The starting design is a 67-residue helical minibinder that lays its first helix across the target, methylated-DNA--protein-cysteine methyltransferase, a DNA repair protein.

Target sequence: MLDSKTTYRSPIGLMTLASDGQHLTGLWLANQAHFAETLADDAVTNDTLQVFIDTKSWLASYFAGHQPSIASLPLAPAGSAFRQAVWQILCEIPYGELVTYGEIAKKLAVTMEKASMSSQAVGGAVGHNPISIIIPCHRVVGASGSLTGYAGGMDAKVGLLTLEGVDMTSVFIPKTAIKKPT

Starting binder sequence: SRKEARAELLRFLKRIINFLYEQLDLVLAEADNPNSKETRAKYAAIQAVLERVKKIYEELKEYFRKN

The two are predicted to dock like this:
């Protein structure tokens, strides 16, 4: 149950953070798709909560160009077992590296002892990531490096990947990815 | 109170919307062939309910904001 919230002003816009008092449960960019999907409507602003202080410190370090570890942050994203499995794989993607939806699907198929896994199902879970940046859904791309979809918008995705030193010549922005998803 | 009742309703609808989104993921993830006629029909049925609930949620949210 999401009880507390705060805001953080970042180089890519205003962010809303959410917590259950002990864990970070949400981090959303303003105007992103599925904004605050898991945030309780009656969540109370609490700027001094320790997890928020720690998360803001992490974000400041990240945007300064460092590679802070997420291991020190207590994360509790709400979602189905399937979504939890996808997000766990996202957390394993190294800073400045990319994976495809298909690669994630292959890993899930092995983990779940299935012959195959739908990349579209993976895309749904990636798009509903409640803790943007820290669970690094911006590091997921389509086949051949397509920057298909990002809940925070394409400018944010390009900005984050550029900050991380990704070779931007290896990716491309499809025409339809300029518009926010519904 | 009236304000609390409205918040509870919106929170309930939001949980239903989240549940339906998760069901779309699972229909595809559990299918042997996600492009089969059976899978497409299941997905479409859930998607139709999801779109209806989303419309209700947004209309109520706007109505409560104005009134």

Nothing here is measured: the structures and all effects on binding are a model's predictions.

At one end of that helix, binder R11, K14 and N18 meet an acidic target loop running from A36 to D42. In the middle, binder Y21 lies against target H34 and H128, while binder E22, D25 and L26 gather around target S80, F82 and R83. Farther along, binder L28 rests on target Q120 and A121, and binder A29 on target F82 and M117. Beyond the helix, binder P34 touches target S118, and binder Y43 hydrogen-bonds to target Q120. Every mutation is made in the binder, on the best design so far, which we call the template.

We begin with D25E. The aspartate, in the first helix, touches target F82 and G124 and forms a salt bridge with R83. After D25E, the binder is predicted to bind tighter, and this design becomes the template. The glutamate keeps those contacts and also packs against R83, probably thanks to its extra methylene. Elsewhere, binder N18 moves its hydrogen bond from the backbone of target E37 to R83, binder R11 switches from target D42 to D41, and binder A29 loses a backbone hydrogen bond to target K114.

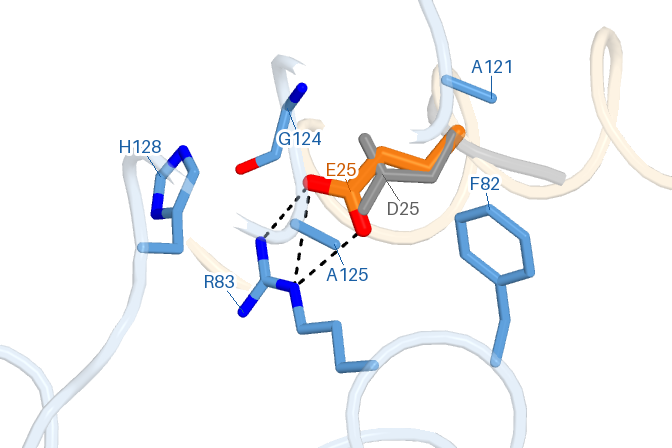
D25E, with the old side chain in gray, the new one in orange, and target residues including F82, R83 and G124 in blue. The close-ups each come from a single predicted structure, whose polar contacts are dashed; some don't hold up in repeat predictions, and the text doesn't count them.

E22L replaces a glutamate that hydrogen-bonds to the backbone of target S80 and pairs with R83. With E22L in the binder, we expect a far poorer binder than the template. The model cannot place it reliably on the target. Leucine can make neither polar interaction, which likely explains the loss.

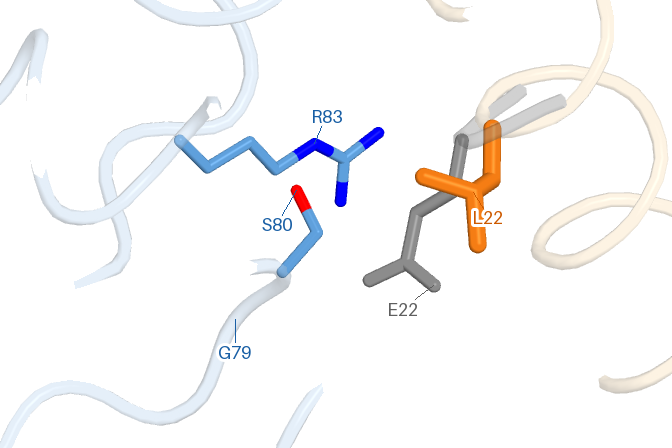
E22L beside target G79, S80 and R83.

E30N alters a residue at the end of the first helix that only grazes target K114. Against the target, E30N makes for an essentially unchanged binder in the prediction. The asparagine grazes K114 too, so the charge here seems to contribute little. The template keeps E30.

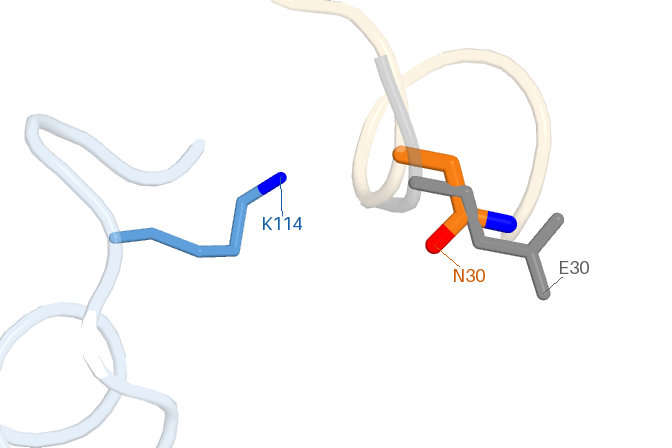
E30N beside target K114.

N18D changes an asparagine that lies against target E37 and hydrogen-bonds to R83. Note the effect of N18D: predicted binding goes down sharply, and no dependable bound arrangement emerges. Aspartate has nearly the same shape, so the likely trouble is its negative charge beside target E37, even with R83 nearby.

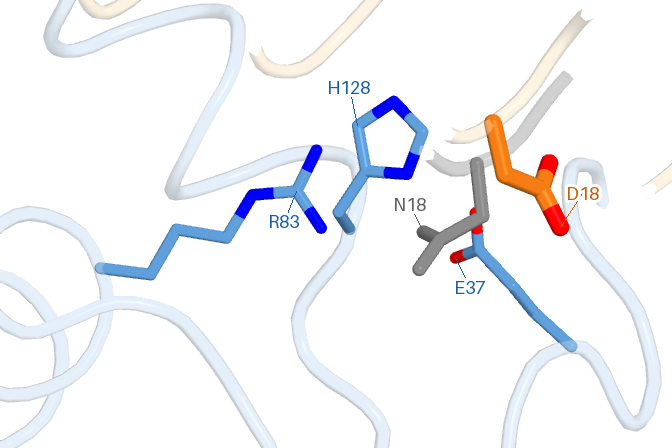
N18D among target E37, R83 and H128.

Y21F removes the hydroxyl from the ring that rests on target H34 and H128. After Y21F, the binder is expected to bind as before. Phenylalanine touches both histidines, suggesting that the ring does the work. The template keeps its tyrosine.

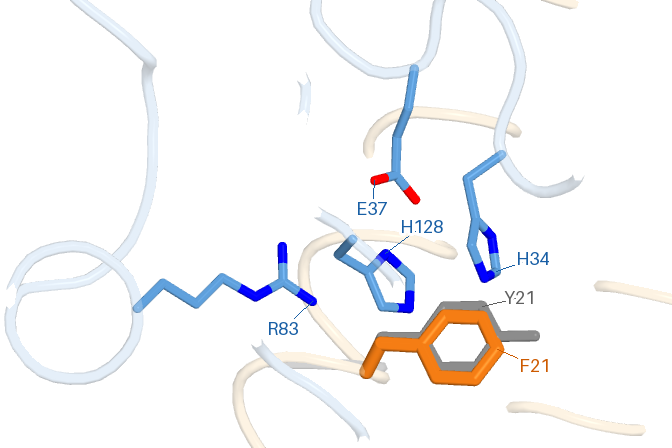
Y21F with target H34, E37, R83 and H128.

Y21H offers the same histidines a smaller, more polar ring. Y21H in the binder gives a poorer predicted binder than the template. The new residue keeps target H128 but loses H34. Binder K14 loses its hydrogen bond to target A36 and binder P34 leaves target S118, although binder A29 and E30 gain backbone hydrogen bonds to target K114. Spanning both histidines seems to take a larger ring.

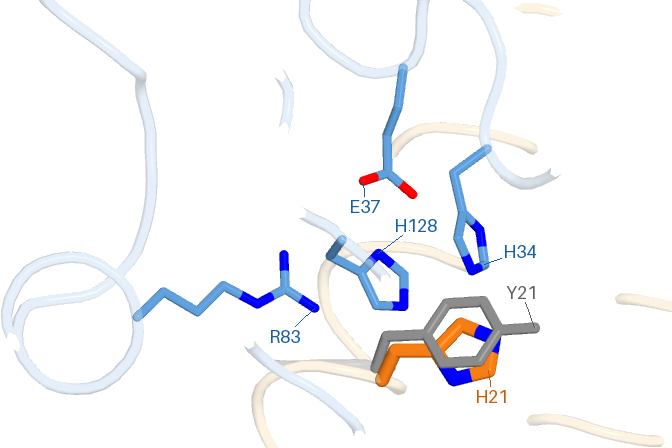
Y21H with target H34, E37, R83 and H128.

A29D puts a carboxylate where a methyl group nestles against target F82 and M117. Against the target, A29D is predicted to make a much worse binder, with no convincing docked position. Burying a charge against nonpolar side chains strips away its water without compensation, a plausible cause here.

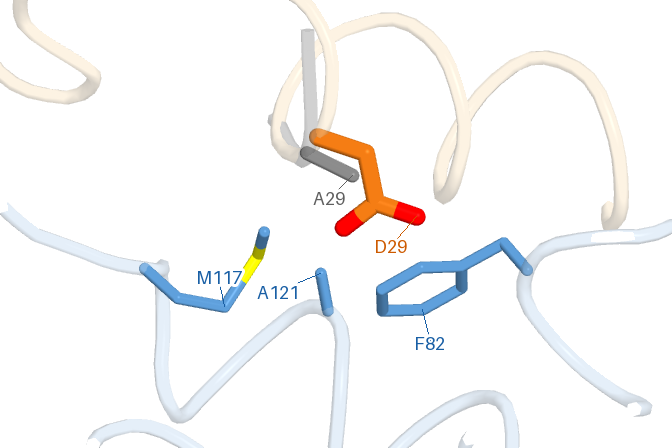
A29D laid onto the template's pose, with target F82, M117 and A121.

Y43H takes us to the second helix, where the tyrosine hydrogen-bonds to target Q120. With Y43H, computed binding stays put. Histidine only brushes Q120, so that hydrogen bond appears dispensable. The template retains Y43.

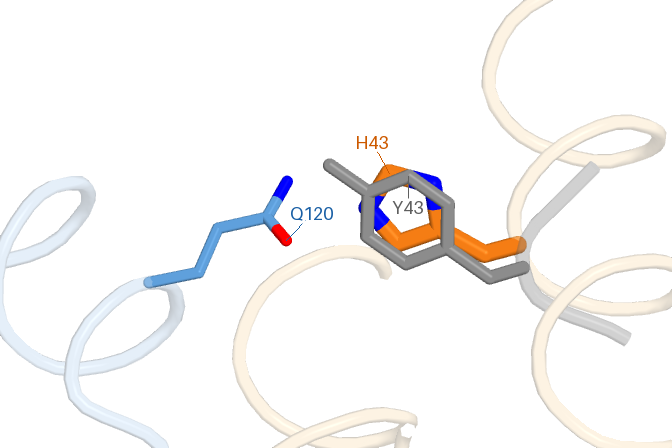
Y43H beside target Q120.

T39V, also in the second helix, changes a threonine that has no lasting contact with the target. After T39V, the binder is predicted to bind about as before. Valine makes no lasting contact either, which probably explains the result, and it is not carried forward.

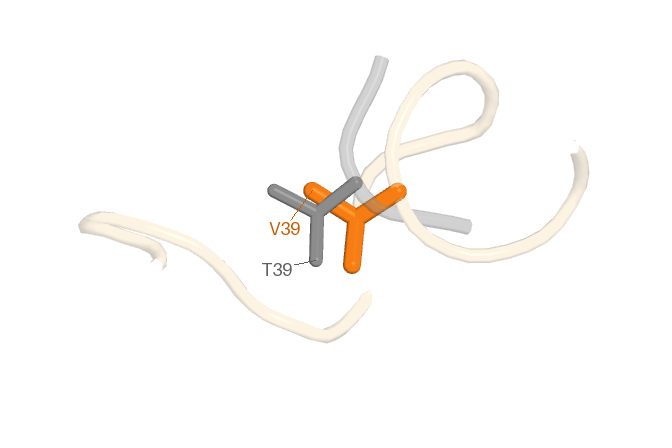
T39V, with no target residue close enough to draw.

E22T puts a short polar residue in place of the glutamate that engages target S80 and R83. With E22T in the binder, the prediction is a poorer binder than the template. Threonine scarcely reaches either partner, although binder A29 regains its backbone hydrogen bond to target K114. As with leucine, losing the carboxylate is the likely cost; a small polar replacement may simply be easier to accommodate.

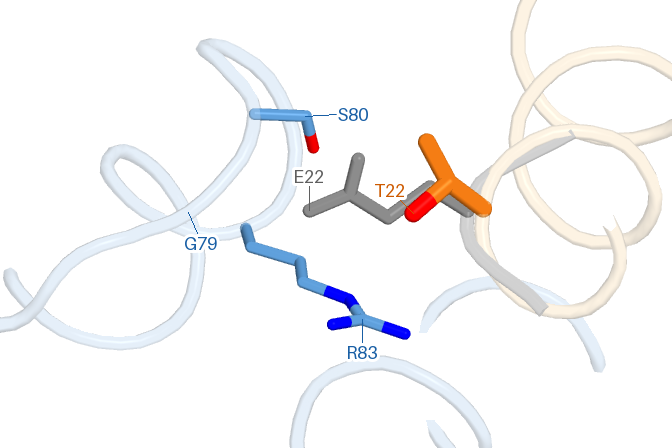
E22T beside target G79, S80 and R83.

A29M lengthens the side chain facing target F82 and M117 while keeping it nonpolar. Against the target, A29M makes for a worse binder in the model. Methionine touches the same residues and adds a backbone hydrogen bond to target K114, so the contacts do not explain the drop. Taken with A29D, it suggests a snug spot suited to something small and nonpolar.

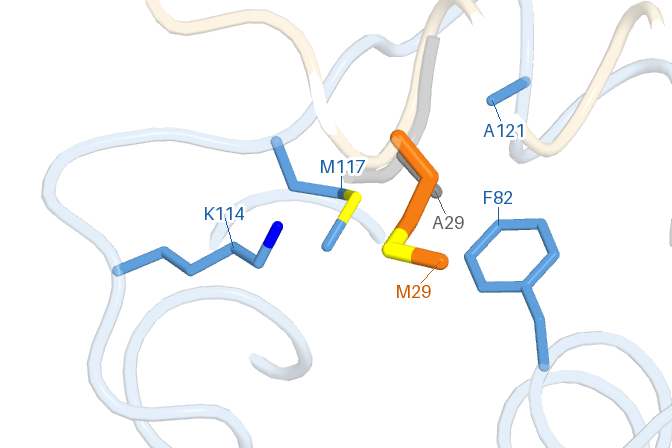
A29M among target F82, K114, M117 and A121.

E25P replaces the glutamate that lies on target F82 and G124 and bridges to R83. Note what follows E25P: predicted binding falls steeply. The model finds no trustworthy placement. Proline cannot form the salt bridge and lacks the backbone NH that a helix needs, so it probably also distorts the main binding helix.

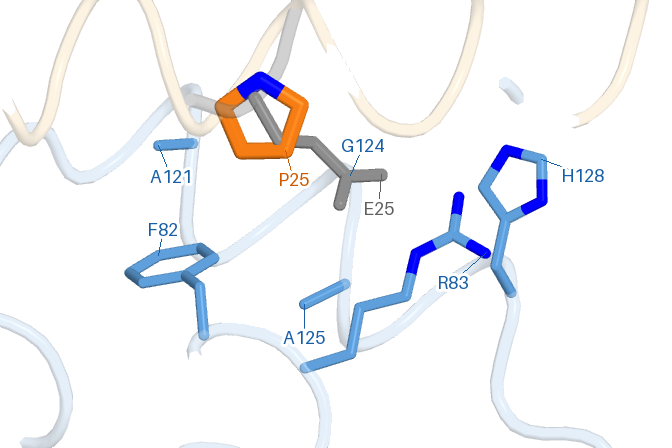
E25P laid onto the template's pose, with target residues including F82, R83 and G124.

A31R lies in the loop after the first helix, where the alanine makes a backbone hydrogen bond to target K114. After A31R, the binder is expected to bind more loosely. Arginine finds no stable partner, and the hydrogen bond from binder K14 shifts from the backbone of target A36 to that of F35. A long, positive side chain may be unwelcome near target K114.

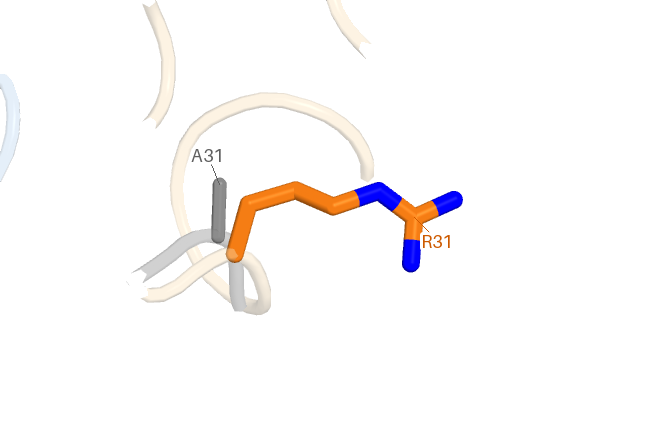
A31R, with no target residue close enough to draw.

Y21D exchanges the ring lying on target H34 and H128 for a short acid. Y21D in the binder gives a far poorer predicted binder than the template. Aspartate touches only H128. Binder K14 and N18 lose their hydrogen bonds to target A36 and R83, and binder A29 leaves target M117, though binder A29 and E30 gain backbone hydrogen bonds to target K114. The series at position 21 points to a need for a large aromatic ring, and a negative charge near target E37 may add to the penalty.

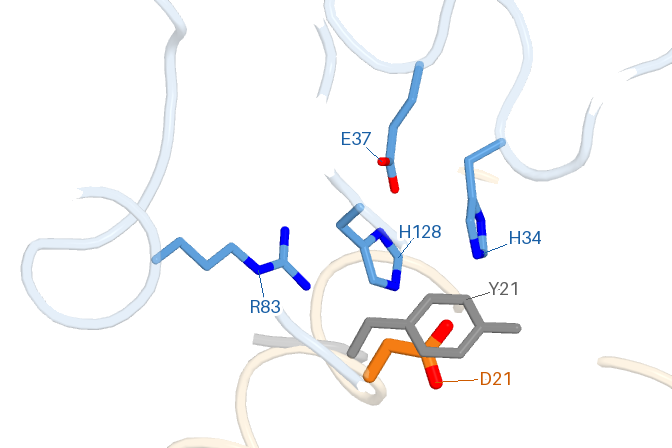
Y21D with target H34, E37, R83 and H128.

R11W, early in the first helix, replaces an arginine that touches target D41 and forms a salt bridge with it. Against the target, R11W is predicted to make a better binder, and it joins D25E in the template. Tryptophan gives up the salt bridge but lies along target T38, L39, A40 and D41, while binder A29 recovers its backbone hydrogen bond to target K114. Broad packing on this loop is probably worth more than an exposed charge pair, for which water competes.

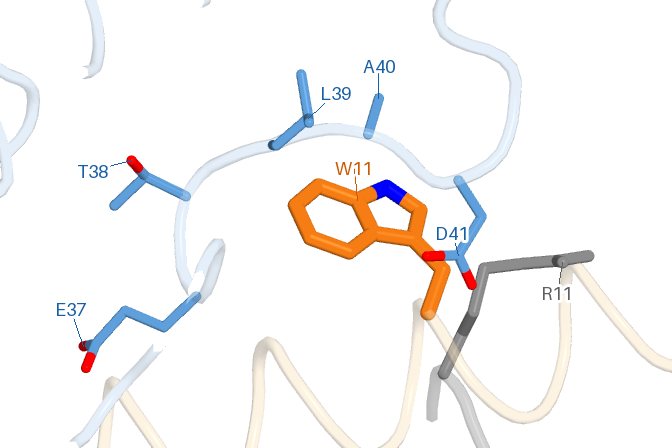
R11W beside target E37, T38, L39, A40 and D41.

A31S adds a hydroxyl to the loop alanine, which in this template only skims target K114. With A31S, modelled binding stays put, and the template keeps alanine. Serine makes the same faint contact. A small neutral residue seems to be tolerated where arginine is not.

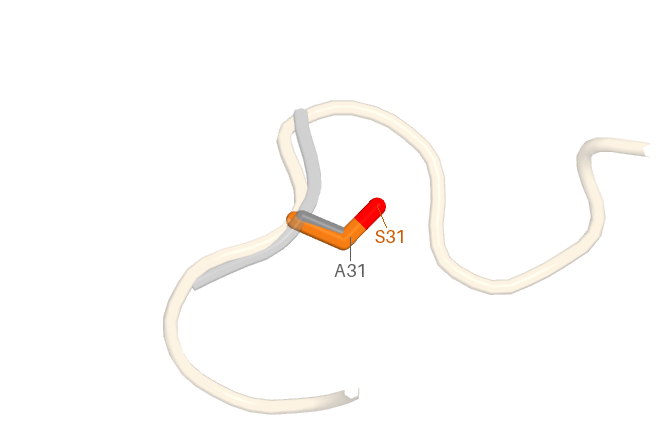
A31S, with no target residue close enough to draw.

E22W places a bulky ring where the glutamate packs and bonds with target S80 and R83. After E22W, the binder is predicted to bind far more loosely, and its position on the target becomes uncertain. The lost polar interactions are again the likely cause, perhaps compounded by crowding.

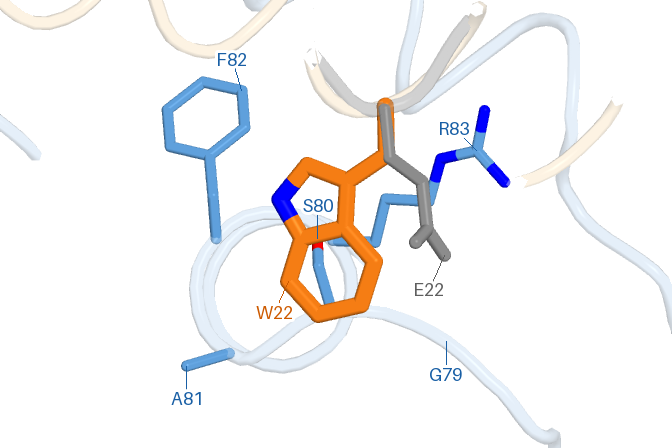
E22W laid onto the template's pose, with target residues including S80, F82 and R83.

T39V is now tried on the template carrying W11, where the threonine still has no persistent target contact. With T39V in the binder, we expect a binder on par with the template. Valine again stays clear of the interface, and the template keeps threonine.

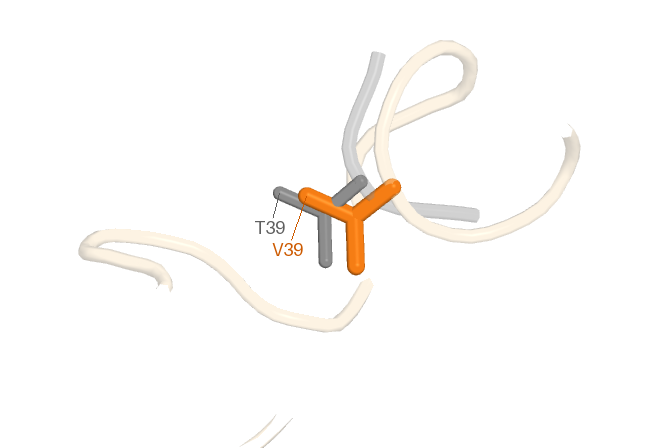
T39V on the W11 template, with no target residue close enough to draw.

The best design is D25E+R11W. It is predicted to bind far better than the starting design, and its interface is modelled with confidence.

Final binder sequence: SRKEARAELLWFLKRIINFLYEQLELVLAEADNPNSKETRAKYAAIQAVLERVKKIYEELKEYFRKN

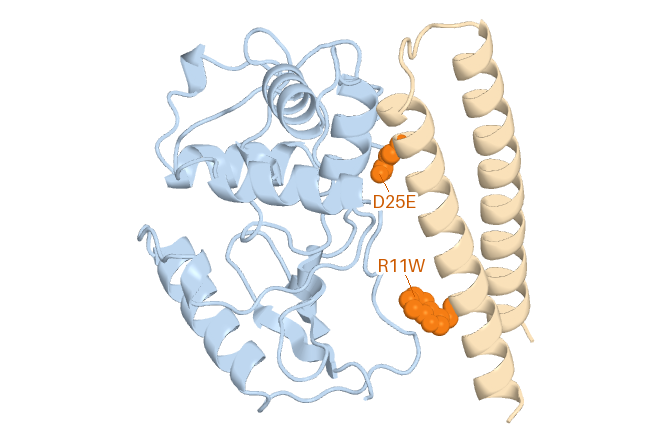
The whole final complex, with the target in pale blue, the binder in pale orange, and binder W11 and E25 as orange spheres.

The predictions favor a binder whose unbroken first helix surrounds target R83 with polar partners: a neutral asparagine at binder position 18, a glutamate at 22 that also reaches the backbone of target S80, and a glutamate at 25 that also lies on target F82. Around this center, they favor tryptophan at binder position 11 along the target's T38 to D41 loop, tyrosine or phenylalanine at 21 across target H34 and H128, and alanine at 29 against target F82 and M117. Binder K14, L28 and P34 also make contacts, but their preferences are untested.

Binder positions 30, 39 and 43 tolerate the mutations tried without predicted gain, and 31 accepts serine. The changes to avoid, according to the model, are an acid at 18, 21 or 29, a smaller ring at 21, loss of the glutamate at 22, proline at 25, extra bulk at 29, and arginine at 31.